Designing a minibinder for a Cystobacterineae GYD domain-containing protein

The target is the GYD domain-containing protein from Cystobacterineae.

Target sequence: MPHYMILARYTPPVLKNLLSSPEALTSRNDHADAFYGSVGGKVVTAYFMRDARWHFLVIVDFPDHEAAHAAIMVGQASGAFEAGEVYPLTSLEEAVGALKRAGAAGKVFYPPGA

Starting binder: SKIERVKRLIRYAEEYSRAARKGFAAWLAEGPQPEKEVELMEKYATKGFDKLLAQYREILRELEQ

Predicted complex (target, then binder):
Amino acid sequence: MPHYMILARYTPPVLKNLLSSPEALTSRNDHADAFYGSVGGKVVTAYFMRDARWHFLVIVDFPDHEAAHAAIMVGQASGAFEAGEVYPLTSLEEAVGALKRAGAAGKVFYPPGA
Amino acid sequence: SKIERVKRLIRYAEEYSRAARKGFAAWLAEGPQPEKEVELMEKYATKGFDKLLAQYREILRELEQ
Repeated sequence: MPHYMILARYTPPVLKNLLSSPEALTSRNDHADAFYGSVGGKVVTAYFMRDARWHFLVIVDFPDHEAAHAAIMVGQASGAFEAGEVYPLTSLEEAVGALKRAGAAGKVFYPPGA
Repeated sequence: SKIERVKRLIRYAEEYSRAARKGFAAWLAEGPQPEKEVELMEKYATKGFDKLLAQYREILRELEQ
């Protein structure tokens, strides 16, 4: 199942509640499971961010990009997120394969100066 | 406990489902929306939570036997 990176900015009330106590912050994983499960997603890992635009980064396994995009829309509709972005992630194995294919194509095509 | 965690998951999913349905309705009331996005919201803001809740309730039923 492909990995996606979700960047989210929580609405002010949700952020305030999350940071209100260690217990509120700890329960976040159960909230994430109950939320991303609606789109068939499985949380792999999550990080808080010290960023003015983004509060939270999640790595989630989604069945496809459509489900990942829908997670952002549902988050906004539910009042949890005021903004969100989703990025498909490329594994190291996949990236290495792409470089090998590009190298083979480069041998066939000789750019200027070579 | 596993039972207590599943009960929390059901509670949270119900809360998200209600909030998402309310937000979806409000979003539609703002005016015309892209057809594809309306389809995704209907699929996941409503049916997706219904399916998830059914799964959690089955798990809870099995744990309580």

Every structure here is predicted, and every verdict on binding comes from scoring those modelled interfaces, not from measurement.

What does p.Tyr12Gly do to the starting binder?

Prediction: It is far inferior by the score. Tyr12, on the binder's first helix, rests against target Asp30 and His31; with glycine, no reliable complex emerges. Losing the ring and loosening the helix could both contribute.

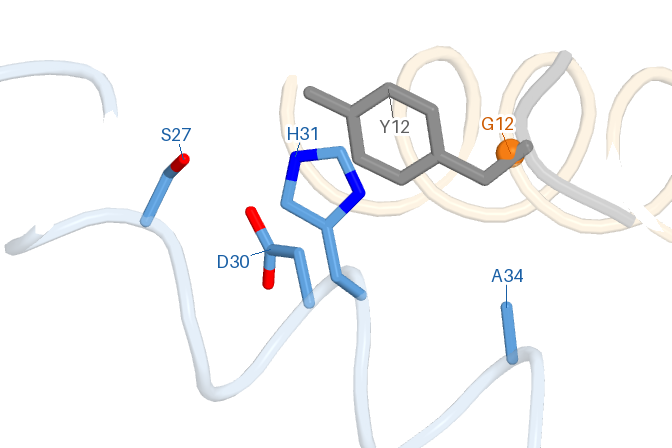
The p.Tyr12Gly swap near target Asp30 and His31, with the old side chain gray, the new one orange and target residues blue. Each close-up shows one of several predicted models, with close polar atoms joined by dashes; some don't hold up in repeat predictions, and the text doesn't count them.

How does p.Ala45Met fare on the binder's second helix?

Prediction: It is expected to be a weaker binder. Alanine grazes target Val74, whereas methionine reaches Met73, Val74 and Ala77. However, binder Glu37 loses Met73, Met41 loses Val74, and Lys43 replaces Lys36 in pairing with target Glu66. The added bulk may displace its neighbours.

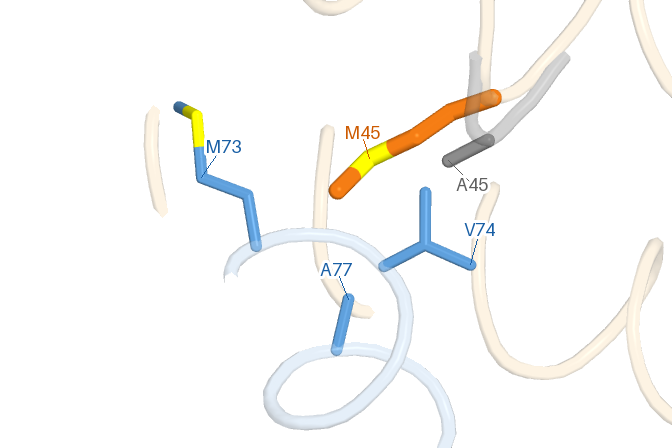
The p.Ala45Met swap beside target Met73, Val74 and Ala77.

What follows from p.Leu9Glu?

Prediction: The swap is predicted to be severely damaging, leaving no dependable docking. Leucine lies against target Asp30, where a second negative charge would probably be repelled.

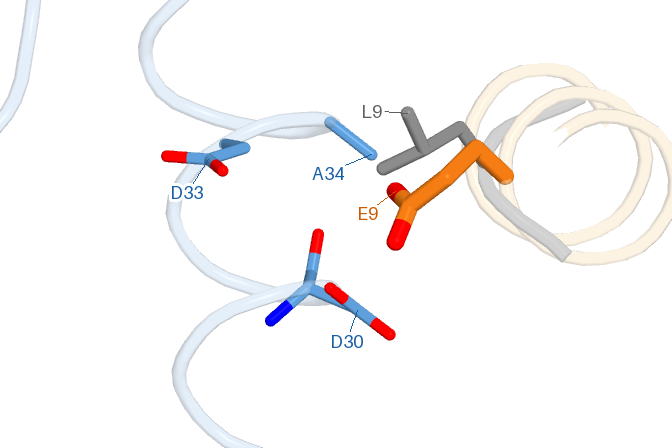
The p.Leu9Glu swap, overlaid on the earlier pose, near target Asp30 and Asp33.

What about p.Leu9Ile + p.Tyr16Phe + p.Glu37His + p.Lys43Met?

Prediction: This is a much poorer predicted binder, with no trustworthy pose. The original residues touch target Asp30, His31 and Phe35, Met73, and (faintly) Glu66, respectively. Phenylalanine cannot make Tyr16's hydrogen bond to His31, but this step isolates no single cause.

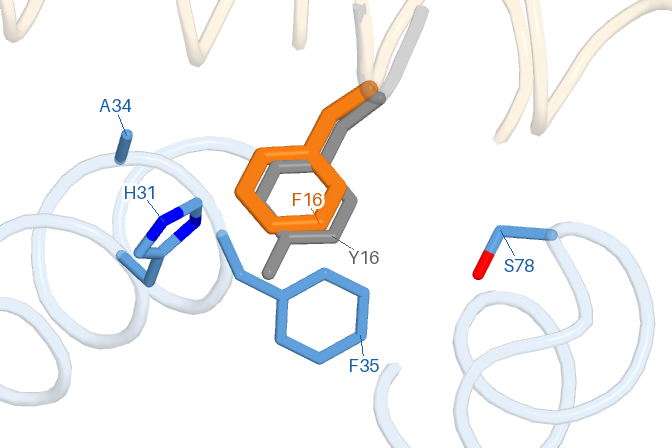
The p.Tyr16Phe swap, overlaid on the earlier pose, near target His31 and Phe35.

How does p.Lys51Glu compare?

Prediction: It is superior by the score and becomes the running best. Neither side chain at this second-helix position keeps hold of the target, so contacts do not explain the gain.

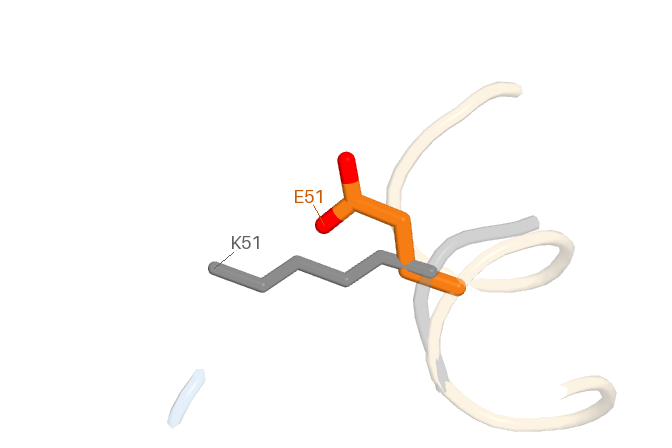
The p.Lys51Glu swap, with no target residue near enough to draw.

What happens when p.Ala45Glu is added?

Prediction: The design is predicted to bind far more weakly. It docks differently, with glutamate brushing target Arg28 and Ser78 where alanine skimmed Val74. A bulky, charged group probably fits poorly beside that nonpolar valine.

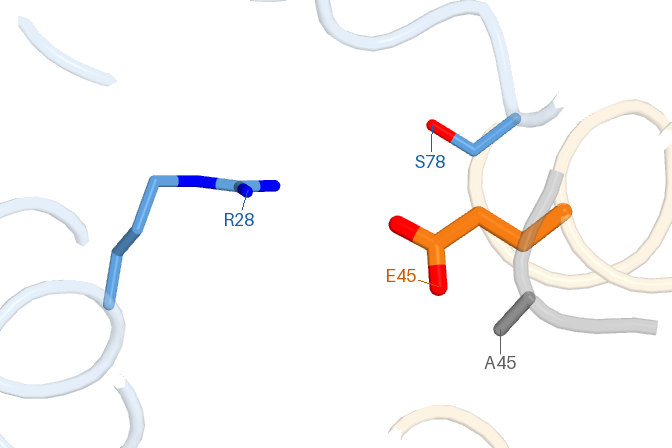
The p.Ala45Glu swap near target Arg28 and Ser78, with the old binder overlaid on the new pose.

What comes of p.Tyr12Ala + p.Ala19Ile + p.Tyr44Met + p.Leu52Phe?

Prediction: The set is predicted to be heavily damaging, and its placement is uncertain. Two aromatic rings go at once: Tyr12 from target Asp30 and His31, and Tyr44 from Val39 and Ala70. Meanwhile, larger side chains replace those against target Ser78, Ala34 and Gly37. Either lost packing or crowding could be responsible.

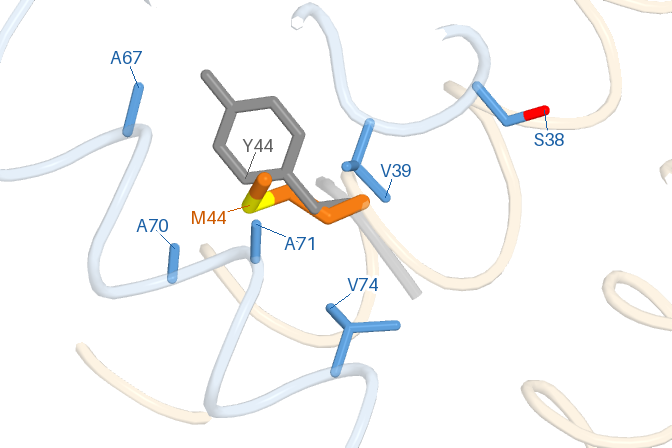
The p.Tyr44Met swap near target Val39, Ala67 and Ala70.

What is the effect of p.Glu37Tyr?

Prediction: It is far inferior by the score. Like glutamate, this second-helix tyrosine leans on target Met73, and it also reaches His69. The contacts offer no explanation for the drop.

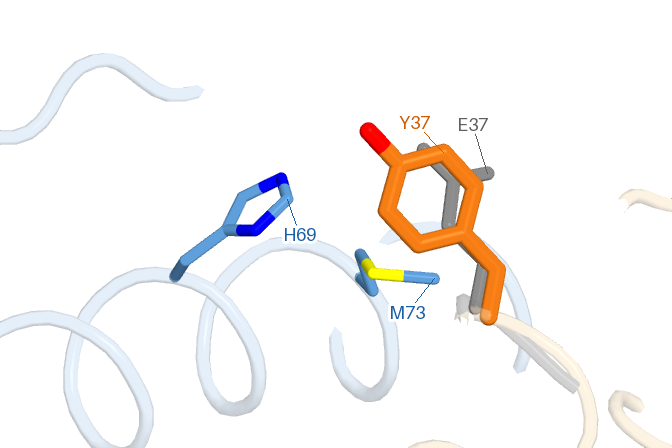
The p.Glu37Tyr swap beside target His69 and Met73.

Where does p.Ala45Gly leave the design?

Prediction: It is a poorer predicted binder, so the running best still carries only p.Lys51Glu. Both residues just skim target Val74, and the contacts leave the decline unexplained.

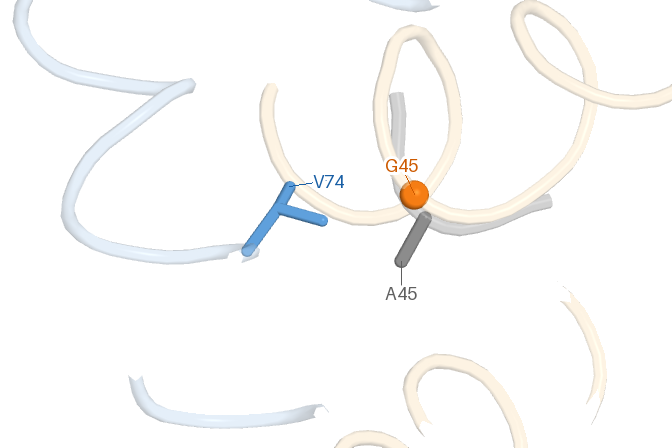
The p.Ala45Gly swap beside target Val74.

How does p.Tyr12Phe + p.Ala20Gln + p.Leu40Met + p.Ala45Ser perform?

Prediction: It is expected to be a much weaker binder, with no credible docked arrangement. Tyr12 loses its hydroxyl near target Asp30 and His31, the leucine against Glu66 is replaced, and two alanines bordering Val74 turn polar. Their separate effects are unknown.

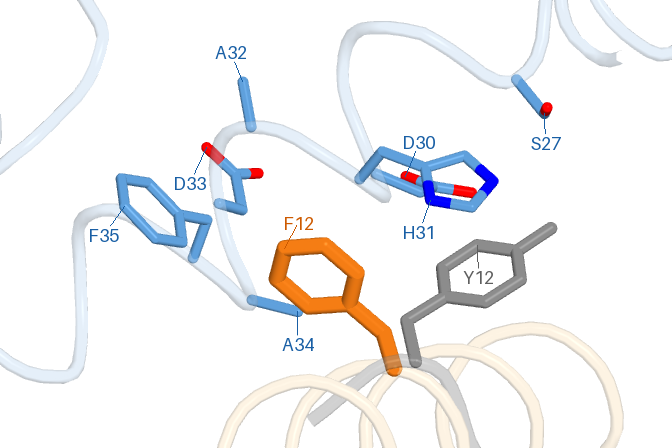
The p.Tyr12Phe swap, overlaid on the earlier pose, near target Asp30 and His31.

And p.Arg5Glu + p.Leu9Tyr + p.Tyr44Phe + p.Phe49Pro?

Prediction: The combination is predicted to be very damaging, and no convincing complex forms. Glutamate puts a like charge where Arg5 bridges to target Asp30 and Asp33. Proline removes the ring against target Ser38 and Val74 and may distort the second helix. The other swaps alter residues touching Asp30, Val39 and Ala70, so several causes are plausible.

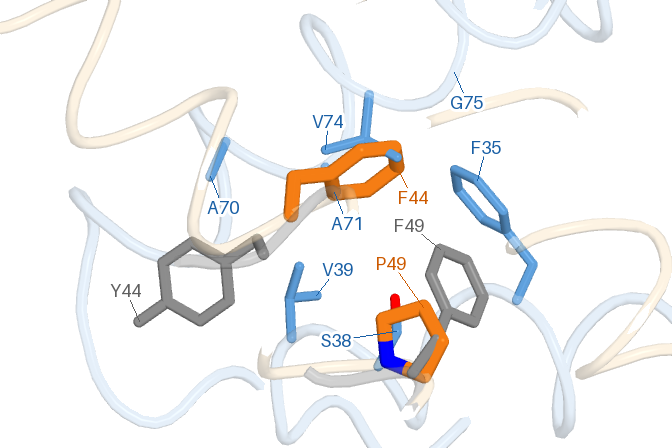
The p.Tyr44Phe and p.Phe49Pro swaps, overlaid on the earlier pose, near target Ser38, Val39 and Val74.

What results from p.Ala19Asp + p.Ala20Val + p.Glu37Tyr + p.Leu52Asn?

Prediction: The design is predicted to bind more tightly, and all four swaps join the running best. Asp19 keeps alanine's contact with target Ser78, Val20 settles against Val74 and Ser78 where alanine hardly reached, and Tyr37 stays on Met73. Asn52 gives up target Ala34, keeps Gly37 and hydrogen-bonds to Ser38.

Elsewhere, binder Leu9 gains target Ala34 and Phe49 gains Val39, while the Lys36 salt bridge to Glu66 lapses. Closer packing and the new hydrogen bond may help, but no swap earns individual credit. Notably, p.Glu37Tyr scores badly alone yet belongs to this improved set.

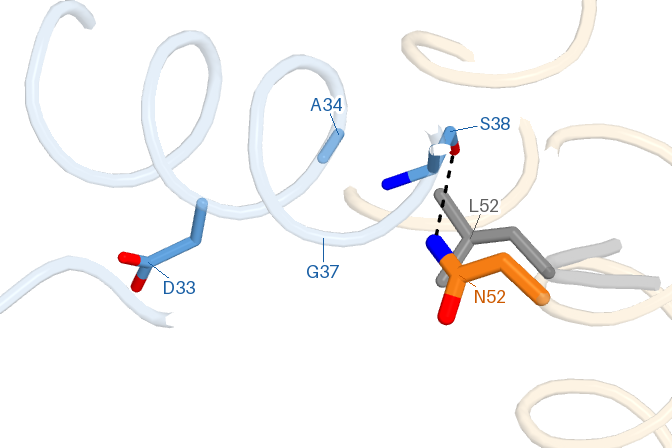
The p.Leu52Asn swap near target Ala34, Gly37 and Ser38.

What does p.Phe49Tyr do?

Prediction: It yields a much poorer predicted binder that lacks a reliable pose. Phe49 nestles among target Phe35, Ser38, Val39 and Val74, with a backbone hydrogen bond to Ser38. An added hydroxyl probably suits this largely nonpolar site badly.

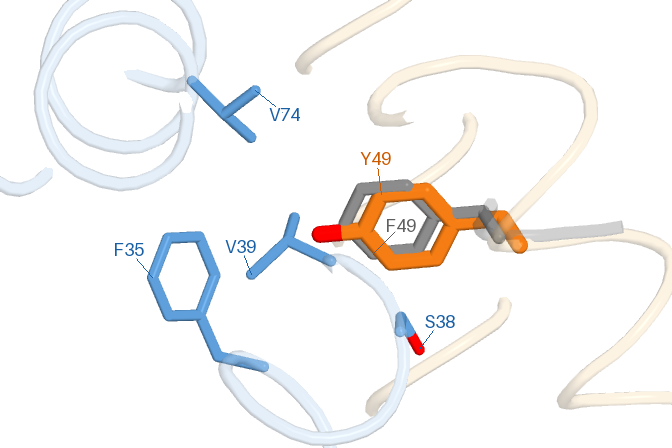
The p.Phe49Tyr swap among target Phe35, Ser38, Val39 and Val74.

How does p.Ala45Gly fare in the present running best?

Prediction: It is predicted to be advantageous and is carried forward. Alanine now presses against target Val74, whereas glycine only brushes it. The extra room may suit the altered interface; since the same swap was unfavorable earlier, its effect appears to depend on the surrounding residues.

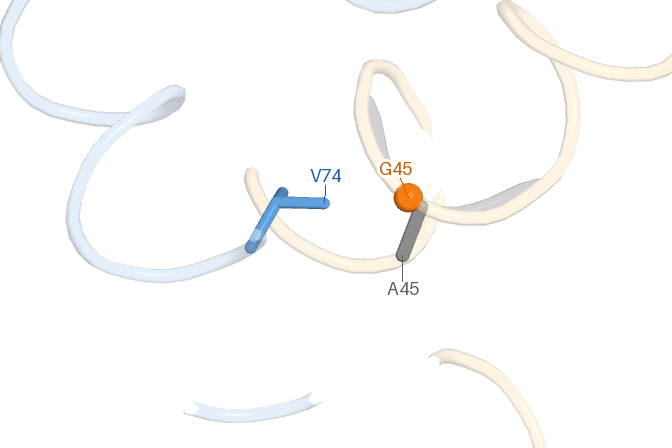
The p.Ala45Gly swap next to target Val74.

What difference does p.Lys2Glu make?

Prediction: It is predicted to be tolerated, scoring about the same, and is not kept. At this end of the first helix, neither residue makes lasting contact with the target.

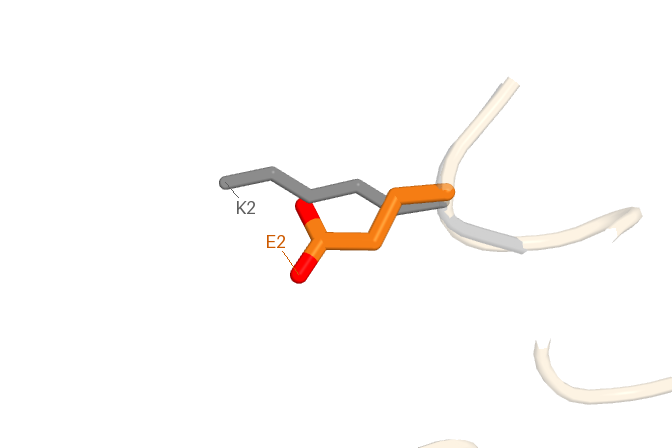
The p.Lys2Glu swap, with no target residue close enough to show.

What about p.Tyr16Phe + p.Val20Ala + p.Met41Phe + p.Glu51Lys?

Prediction: It is far inferior by the score, and its docking cannot be trusted. The hydroxyl that bonds to target His31 goes, the side chain against Val74 and Ser78 shrinks, and a rigid ring replaces the methionine on Met73 and Val74. The favorable swap at position 51, away from the target, is also undone. Blame cannot be divided among them.

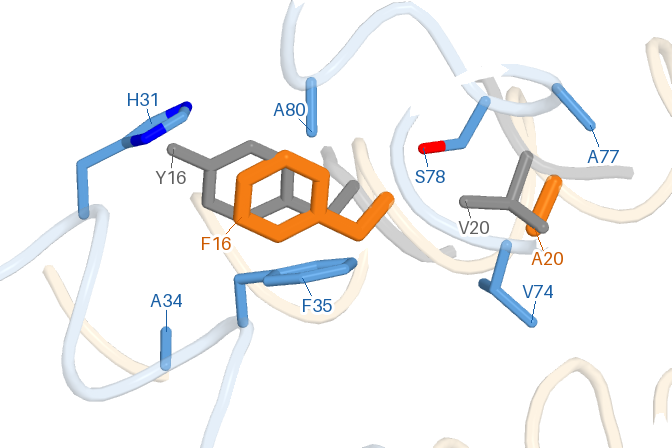
The p.Tyr16Phe and p.Val20Ala swaps near target His31, Phe35, Val74 and Ser78.

What does p.Phe49Tyr do with Gly45 in place?

Prediction: It is expected to be a far weaker binder. Tyrosine hydrogen-bonds to the backbone of target Phe35 and still touches Ser38, but loses phenylalanine's packing with Phe35, Val39 and Val74. Binder Asn52 also leaves target Gly37. One polar bond apparently cannot repay the lost nonpolar contact.

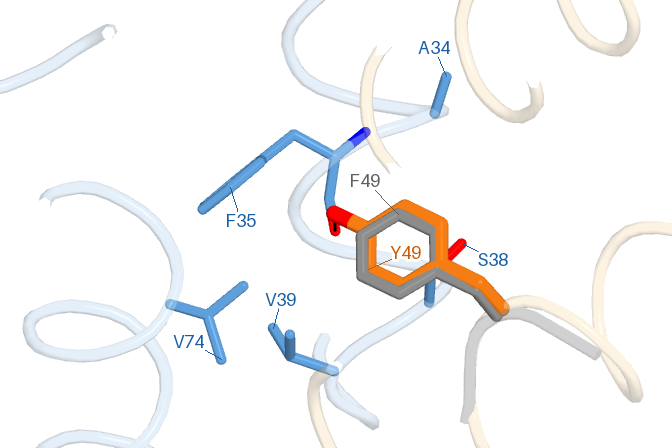
The p.Phe49Tyr swap near target Phe35, Ser38, Val39 and Val74.

What comes of p.Arg8Glu + p.Lys36Asp + p.Tyr44Asp + p.Asn52Ile?

Prediction: The design is predicted to bind much more weakly, with no dependable pose. Acids replace the salt-bridge partners of target Asp30 and Glu66, and another replaces the ring on Val39, Ala67 and Ala70. Isoleucine cannot keep asparagine's hydrogen bond to Ser38. Any of these could contribute.

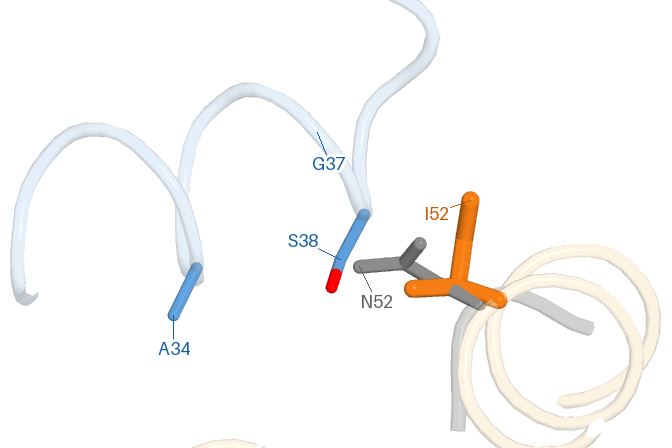
The p.Asn52Ile swap, overlaid on the earlier pose, near target Gly37 and Ser38.

Which design is best overall?

It carries p.Ala19Asp + p.Ala20Val + p.Glu37Tyr + p.Ala45Gly + p.Lys51Glu + p.Leu52Asn. It is far superior to the start by the score, and its interface is modelled with confidence.

Best design: SKIERVKRLIRYAEEYSRDVRKGFAAWLAEGPQPEKYVELMEKYGTKGFDENLAQYREILRELEQ

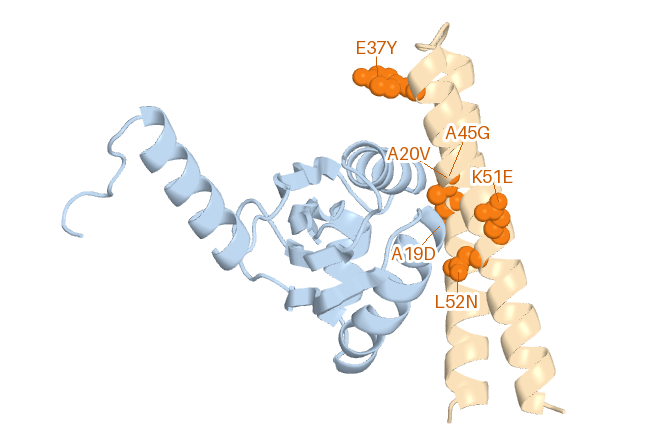
The whole complex, with the target pale blue, the binder pale orange and side chains that differ from the start as orange spheres.

What does this target want from a binder?

The predictions favor positive charges at binder positions 5, 8 and 36, facing target Asp30, Asp33 and Glu66, though these were changed only within groups. Along the first helix they favor nonpolar Leu9 and aromatic Tyr12 over target Asp30 and His31, with Tyr16 hydrogen-bonding to His31.

The target's nonpolar patch of Phe35, Val39, Ala70, Met73 and Val74 is covered by binder Val20, Tyr37, Met41, Tyr44 and Phe49, while Asn52 offers a hydrogen bond to target Ser38. Single swaps support phenylalanine at 49 and a small residue at 45, either alanine or glycine depending on context.

The predictions disfavor an acid at 9, glycine at 12, a hydroxyl on the ring at 49, and bulk or charge at 45. They also caution against counting on added contacts alone, or assuming that a swap behaves alike in every background.